Reworking a minibinder against glucokinase

A tyrosine on a target strand lay at the center of this site, offering its ring to the binder's side chains and its backbone to one of the binder's strands. The target was glucokinase from Betaproteobacteria, and the binder was a 78-residue minibinder. Binding was never measured, so every structure and outcome described here was a computed prediction.

Target sequence: MSALVPHAGGWRALAGEGGHTSFAPANEREIGIWRYASARFGHVSHERLLSGSGLSLLHRALCALDGAEEAGLAPAEVSARGLSGADARCREALEIFCALLGSAAGNLALTLGARGGVYIGGGIVPRLSGFFEQSPFRRRFEDKGRMSAYLADIPVYLITSAYPALPGVAAHLADHLAPRSDPAPVAAPTHPRGGTAGDMHA

Starting binder: MPRNVVVVPFGGAVLILFREDPEEERELREAVRILAEKTGMSESEALFELMKELARREELERWKRGEPLKFIPPEEVQ

In silico complex, binder last:
Amino acid sequence: MSALVPHAGGWRALAGEGGHTSFAPANEREIGIWRYASARFGHVSHERLLSGSGLSLLHRALCALDGAEEAGLAPAEVSARGLSGADARCREALEIFCALLGSAAGNLALTLGARGGVYIGGGIVPRLSGFFEQSPFRRRFEDKGRMSAYLADIPVYLITSAYPALPGVAAHLADHLAPRSDPAPVAAPTHPRGGTAGDMHA
Amino acid sequence: MPRNVVVVPFGGAVLILFREDPEEERELREAVRILAEKTGMSESEALFELMKELARREELERWKRGEPLKFIPPEEVQ
């Protein structure tokens, strides 16, 4: 059983600790990045690379692999220059970030049997919207050997909305959890108050 | 220190959430509290319902723009 547990300053997933799992490179470029990061941190986790600071780390690794000067660009700078196309190495860093996120998301979907979909949001994701769809994300998400067909049927949803609207969304959703007329659900889950869940004790 | 990435398995789905901005964290916590309090659902359920609703809204806006409703790998788009 998996649950989100509130913590001081945030939440953590109890099951899997997905951000701590090891990064596994899939090609020579990623092996070089792994080597660069391993020399500096030892264990190269998904969390190390899949973050704002991870984007800067990817760019620095690419600079080192190419024999270029490391400019020490902040995450926002890497993303802005990569999205605009003004800096080819920044753009490559974004492409690799999306590829690694795809691979990690695919691993989680397999581990957890997530046929209901993968939802990705927060942080850098809103800035990547159109770029993300053109990126290697989906290819790397599905690239899991004989399980590729399983993953091909799993939708991935990008949450690009700004978080300042969330309290309003919460209020609206609380008022309108009644069933919608969409074809998928027969009725919204009406829930038994306090006893939903066939497992109130979990 | 909170982690920057949170994985929440729920209801046959998974949420990957980058939590790097304290202001985003505050807004998220407030929204989760509002929904959980008003509906009686757990905070984990509330978080996931909020993210599903945002994803649904994004799909609708994409449909209005004539964009694909499902993420498709670039090589399939041709």
């Amino acid at each position: 059983m998996s649950a989100l547990v509130p913590h001081a300053g945030g939440w953590r997933a109890l099951a899997g600790e997905g951000g701590h799992t090891s990064f596994a490179p899939a090609n020579e470029r990623e092996i070089g990045i792994w080597r660069y990061a391993s020399a500096r941190f030892g264990h190269v986790s998904h969390e190390r690379l899949l973050s704002g600071s991870g984007l800067s780390l990817l760019h620095r690794a690419l600079c080192a692999l190419d024999g270029a000067e490391e400019a020490g660009l902040a995450p926002a700078e890497v993303s802005a220059r990569g999205l605009s196309g003004a800096d080819a190495r920044c753009r490559e860093a974004l492409e690799i970030f999306c590829a690694l996120l795809g691979s990690a998301a695919g691993n989680l979907a397999l581990t957890l049997g997530a046929r209901g979909g993968v939802y990705i949001g927060g942080g850098i994701v809103p800035r990547l919207s159109g770029f993300f769809e053109q990126s290697p994300f989906r290819r790397r998400f599905e690239d899991k050997g004989r399980m590729s067909a399983y993953l091909a049927d799993i939708p991935v949803y990008l949450i690009t909305s700004a978080y300042p609207a969330l309290p309003g969304v919460a209020a609206h959703l609380a008022d309108h959890l009644a069933p919608r007329s969409d074809p998928a659900p027969v009725a919204a889950p009406t829930h038994p108050r306090g006893g939903t869940a066939g497992d109130m004790h979990a | 220190m909170p982690r920057n990435v949170v994985v929440v398995p729920f209801g046959g789905a998974v949420l990957i959430l980058f939590r790097e901005d304290p202001e985003e964290e505050r807004e998220l916590r407030e929204a989760v509290r509002i929904l959980a309090e008003k509906t009686g659902m757990s905070e984990s359920e509330a978080l996931f319902e909020l993210m599903k609703e945002l994803a649904r809204r994004e799909e609708l806006e994409r449909w209005k723009r004539g964009e694909p409703l499902k993420f498709i790998p670039p090589e399939e788009v041709q």

That tyrosine was Tyr119. The binder's second strand paired with the target backbone around it, while two binder helices covered the target helix bearing Leu166 and Leu173. Each candidate was made from, and compared with, the parent, meaning the best design so far.

The first candidate carried F71E, in the binder's tail, and was predicted to be about equivalent to the parent. Phe71 had rested against target Phe132 and Glu133, whereas the glutamate lay by Pro155 in a shifted pose. New hydrogen bonds from binder Glu58 to target Ser161 may have offset the lost aromatic contact. The swap was not kept.

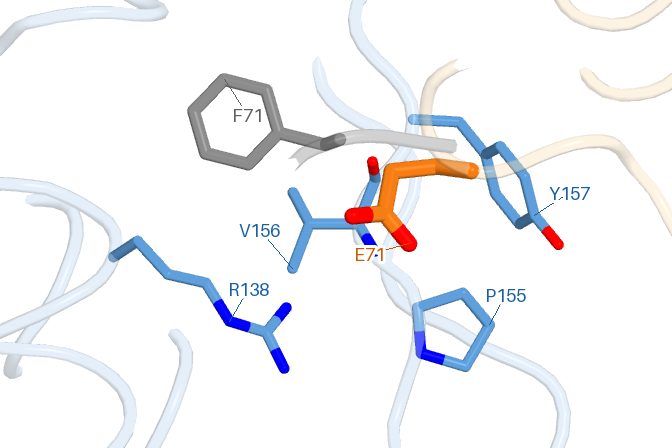
F71E near target Arg138, Pro155 and Tyr157, with the old binder laid onto the new pose, the old side chain gray, the new one orange and target residues blue. Here and below, any dashes link polar atoms that lie close in one sampled model; a bond that most other predictions lack is treated as absent in the text.

With V32I, in the first helix, predicted affinity stayed about flat. Val32 had touched target Trp11, but the larger isoleucine found no steady partner as the pose shifted, suggesting that this contact contributed little. Valine stayed.

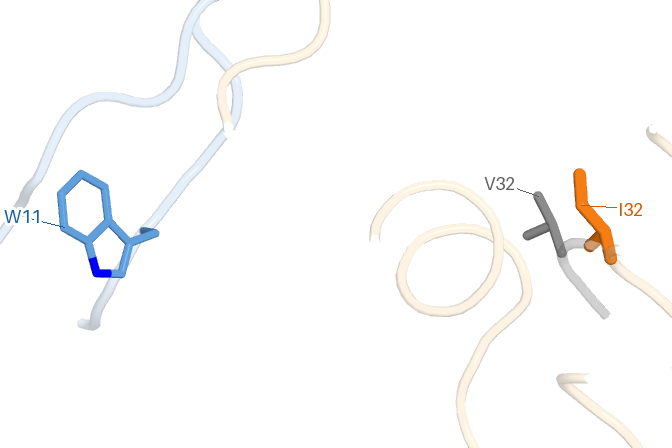
V32I beside target Trp11.

As far as predicted binding went, V7I in the first strand was neutral. Although the pose moved, both side chains met target Leu108, which apparently accepted either branched hydrophobic residue. The parent was retained.

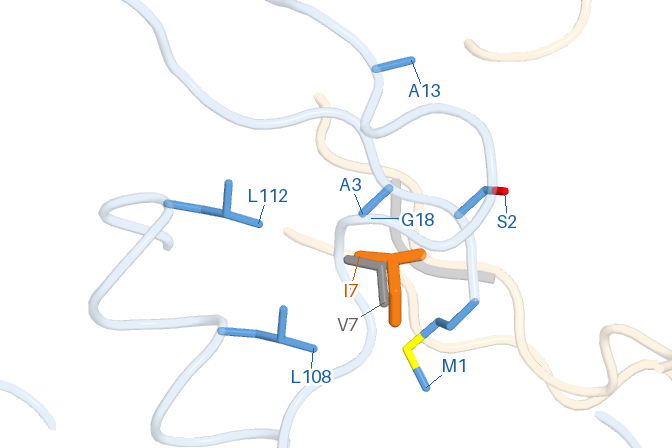
V7I with target residues including Ala13, Leu108 and Leu112.

For modelled binding, G12F in the loop between the first two strands was detrimental. Gly12 had made backbone hydrogen bonds with target Arg115 and Gly116. Phe12 instead bonded to the backbone of target Leu4 and leaned on Gly116, Gly117 and Tyr119, while binder Val7 left target Leu108. The bulky ring probably rearranged the turn, and the swap was dropped.

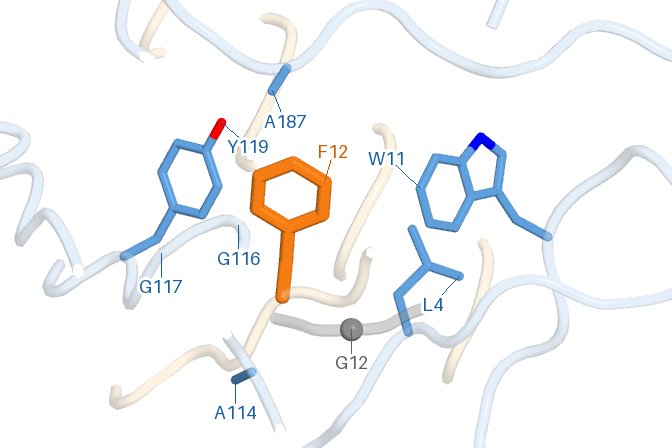
G12F near target Leu4, Gly116 and Tyr119, with the old binder laid onto the new pose.

When G12N was made at the same position, predicted binding went up. Asn12 kept the backbone bonds to target Arg115 and Gly116. The pose shifted and the second helix shed some packing, so the contacts did not explain the gain. Asparagine often suits turn geometries favored by glycine while being less flexible, which may have helped. This candidate became the parent.

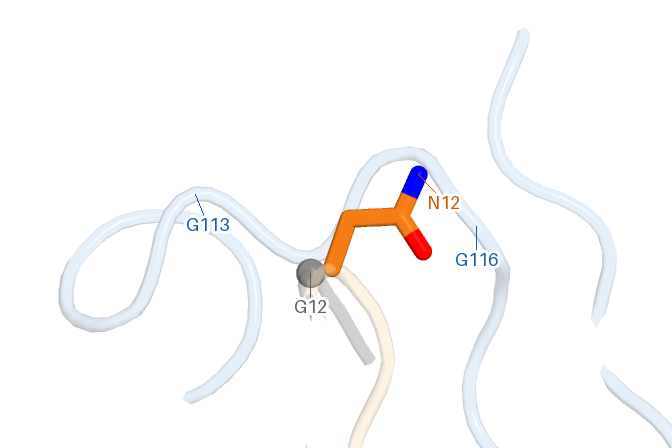
G12N beside target Gly113 and Gly116.

Adding F18L, E20Q and E59R together was expected to make little difference to binding. On the second strand, the smaller Leu18 kept target Phe97, Leu101 and Val125 but lost neighbors including Leu50 and Ile120. In the loops, Gln20 traded target Ser51 and Gly52 for Gly122, and Arg59 settled against target Tyr157, which Glu59 had only grazed. Gains and losses may have cancelled, and the parent stood.

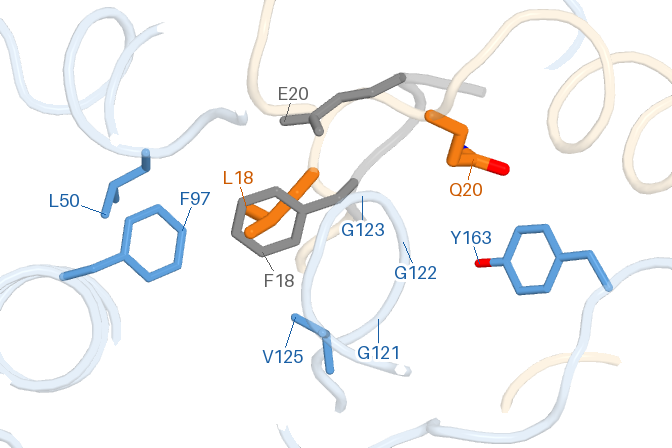
F18L and E20Q with target residues including Leu50, Phe97, Gly122 and Val125.

Against the parent, a candidate combining I16L, F18L and E61I was predicted to bind far more strongly. Leu16 still met target Ala105 and Leu108, and Leu18 met Phe97 and Leu101, though both touched less of the target than their predecessors. On the third strand, Glu61 had lacked a steady contact, whereas Ile61 lay against target Thr160 and made a backbone hydrogen bond with Leu158. In the shifted pose, binder Val7 also paired with the backbone of target Arg12. Isoleucine favors strands and may have helped the third strand dock, but no swap was tested alone. All three passed into the new parent.

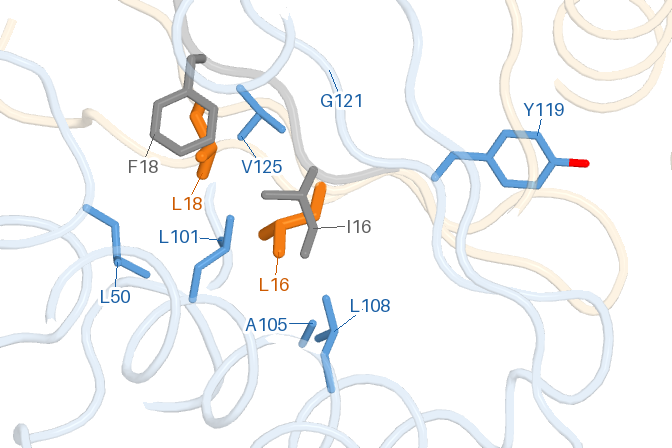
F18L and I16L with target residues including Leu101, Ala105, Leu108 and Tyr119.

With E53I, in the second helix, predicted affinity fell sharply. Both side chains touched target Leu173, so the local contact did not explain the drop. Elsewhere, binder Val7 lost its bond to target Arg12, and binder Leu17 and Glu24 left target Tyr163. A beta-branched residue may have suited this helix poorly. Glutamate stayed.

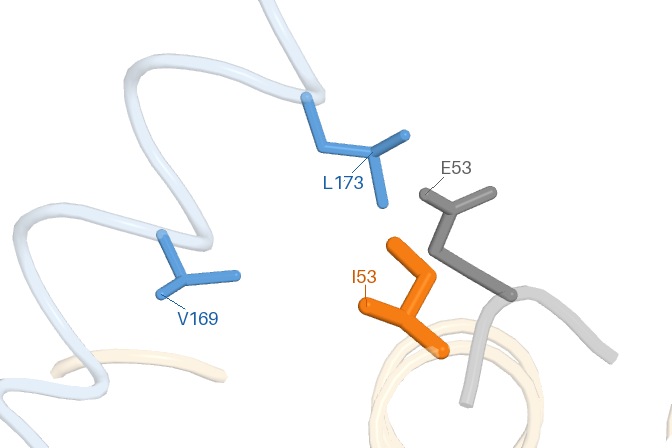
E53I beside target Val169 and Leu173.

As far as computed binding went, the combination of N12F, M51D and W63D was severely detrimental. No reliable pose emerged, leaving the new contacts unknown. In the parent, Asn12 had bonded to target Arg115 and Gly116, Met51 in the second helix had touched Tyr119 and Ile159, and Trp63 on the third strand had nestled among Phe132, Glu133, Phe137 and Arg138. Aspartates would be costly to bury in such largely hydrophobic surroundings, and Phe12 had already fared badly, but the blame could not be divided. The set was discarded.

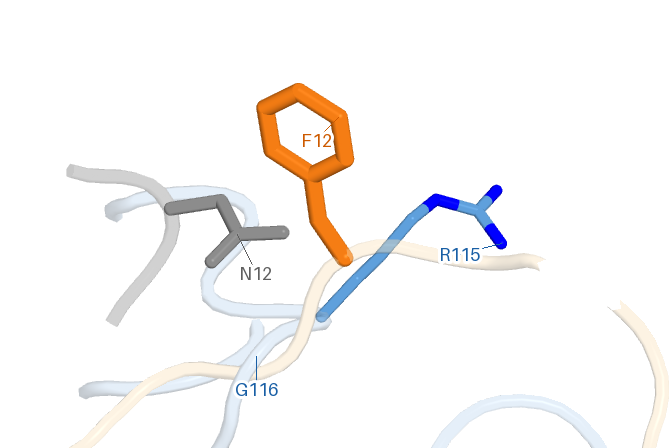
N12F near target Arg115 and Gly116, with the candidate laid onto the parent's pose.

For predicted binding, R29I in the first helix was neutral. Arg29 had lain against target Trp11, while isoleucine made no lasting contact. Elsewhere, a new salt bridge from binder Glu20 to target Arg127 may have balanced losses at binder Val7. The swap was not adopted.

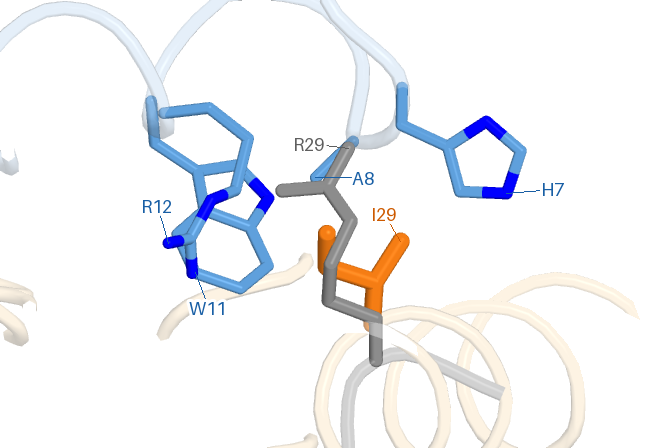
R29I near target His7, Ala8, Trp11 and Arg12.

When L60Q was made in the third strand, modelled binding went down steeply. Leu60 had fitted among target Tyr119, Tyr157 and Ile159, of which glutamine kept only Tyr157. The pose shifted, and the first helix lost contacts with target Trp11 and Tyr163. A polar amide was probably a poor match for this hydrophobic patch, and leucine stayed.

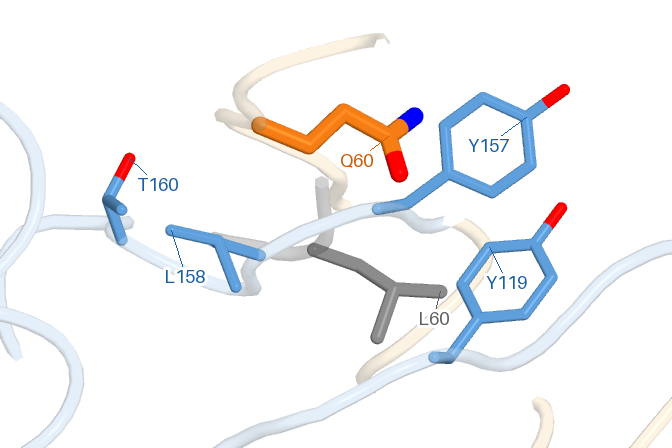
L60Q near target Tyr119, Tyr157, Leu158 and Thr160, with the old binder laid onto the new pose.

Adding R29V was expected to leave binding much the same. Valine gave up target Trp11 and only brushed Leu4. Together with the isoleucine result, this suggested that the arginine's contact was dispensable. The parent was unchanged.

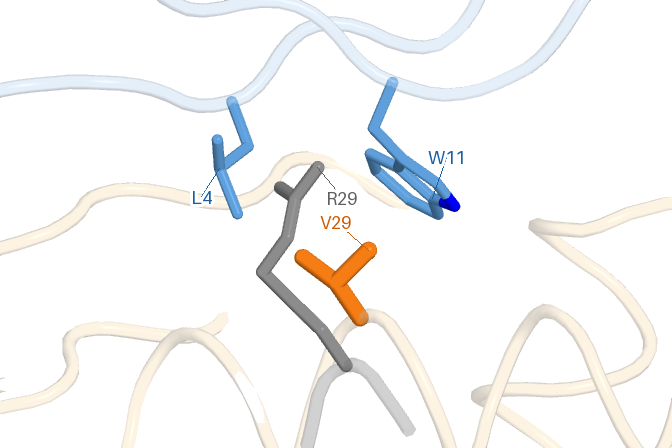
R29V near target Leu4 and Trp11.

Compared with the parent, V6S in the first strand was predicted to be roughly equivalent. The small, polar serine lost valine's contact with target Trp11, perhaps compensated by new contacts such as binder Pro9 with target Leu14. The swap was left behind.

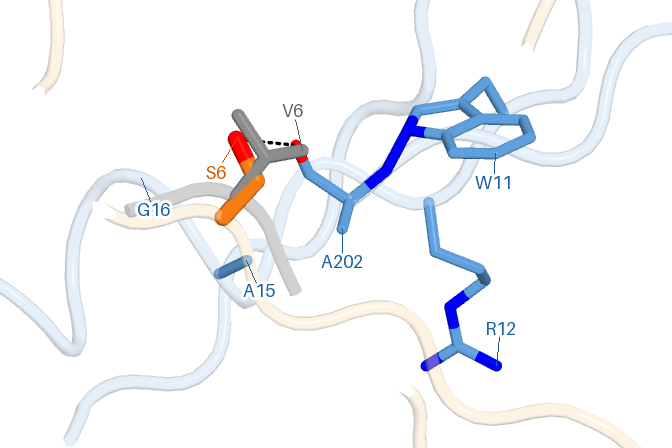
V6S with target residues including Trp11, Arg12 and Ala15.

With N4S, E27D and E59K together, predicted affinity was far lower. Near the binder's amino terminus, Ser4 kept hydrogen bonds to target Glu47 but no longer nestled against it or Ser51. In the first helix, the shorter Asp27 kept target Tyr163 and Pro167 but lost Pro164. Lys59 preserved the backbone bonds to target Thr160 but lacked glutamate's hydrogen bond to Ser161. These losses may have added up, and the set was rejected.

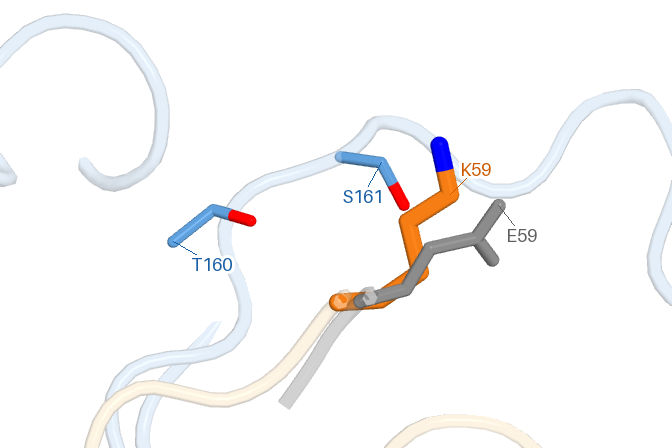
E59K beside target Thr160 and Ser161.

As far as modelled binding went, E59L with V77E and Q78E was detrimental. Leu59 also held target Thr160 through its backbone but could not make the side-chain bond to Ser161. At the tail's tip, Val77 and Gln78 had skimmed target Tyr119 and Tyr157, whereas Glu77 only grazed Gly116 and Glu78 had no steady partner. The missing Ser161 bond was again a plausible cause, though the added tail charges could also have mattered. None of these swaps was kept.

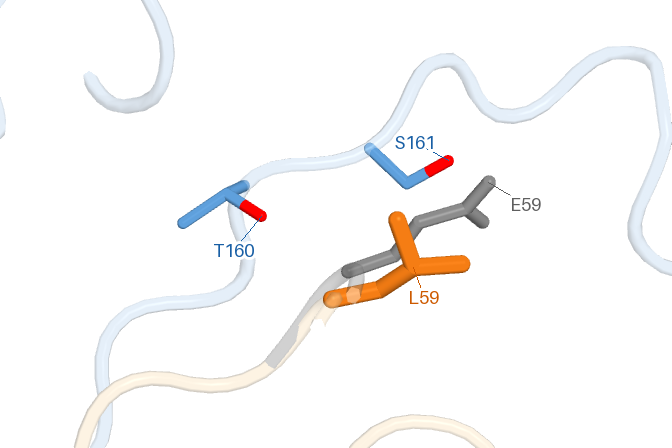
E59L beside target Thr160 and Ser161.

The best design overall carried G12N, I16L, F18L and E61I. It had a confidently modelled interface and was predicted to bind far better than the starting binder.

Final binder: MPRNVVVVPFGNAVLLLLREDPEEERELREAVRILAEKTGMSESEALFELMKELARREELIRWKRGEPLKFIPPEEVQ

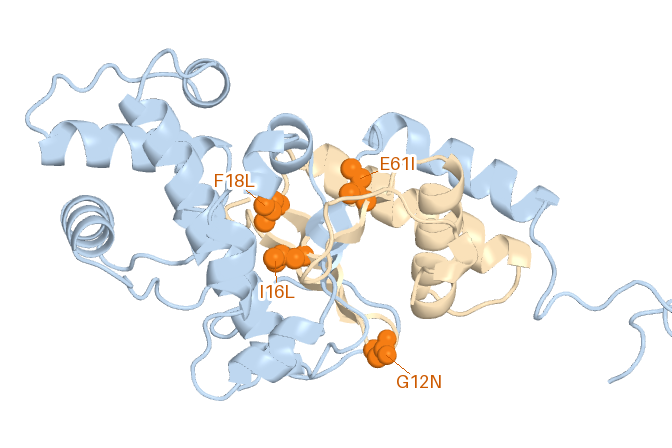
The final complex, with the target pale blue, the binder pale orange and the side chains that differ from the start shown as orange spheres.

The predictions favored a binder that paired its backbone with the target around Tyr119 and from Val156 to Thr160, with hydrophobic side chains alongside. On the binder, that meant Val14, Leu16 and Leu18 in the second strand, and aliphatic Leu60, strand-forming Ile61 and aromatic Trp63 in the third. Nonpolar helix residues, including Leu28, Ile34, Leu35 and Met51, extended the interface. The turn at position 12 did best with asparagine, and in the final pose position 59 appeared to prefer a glutamate able to bond with target Ser161. Binder positions 6, 7, 29, 32 and 71 tolerated the swaps tried, without benefit. The predictions argued against phenylalanine at 12, isoleucine at 53 and polar glutamine at 60, and, less certainly because they came in a group, against aspartates at 51 and 63.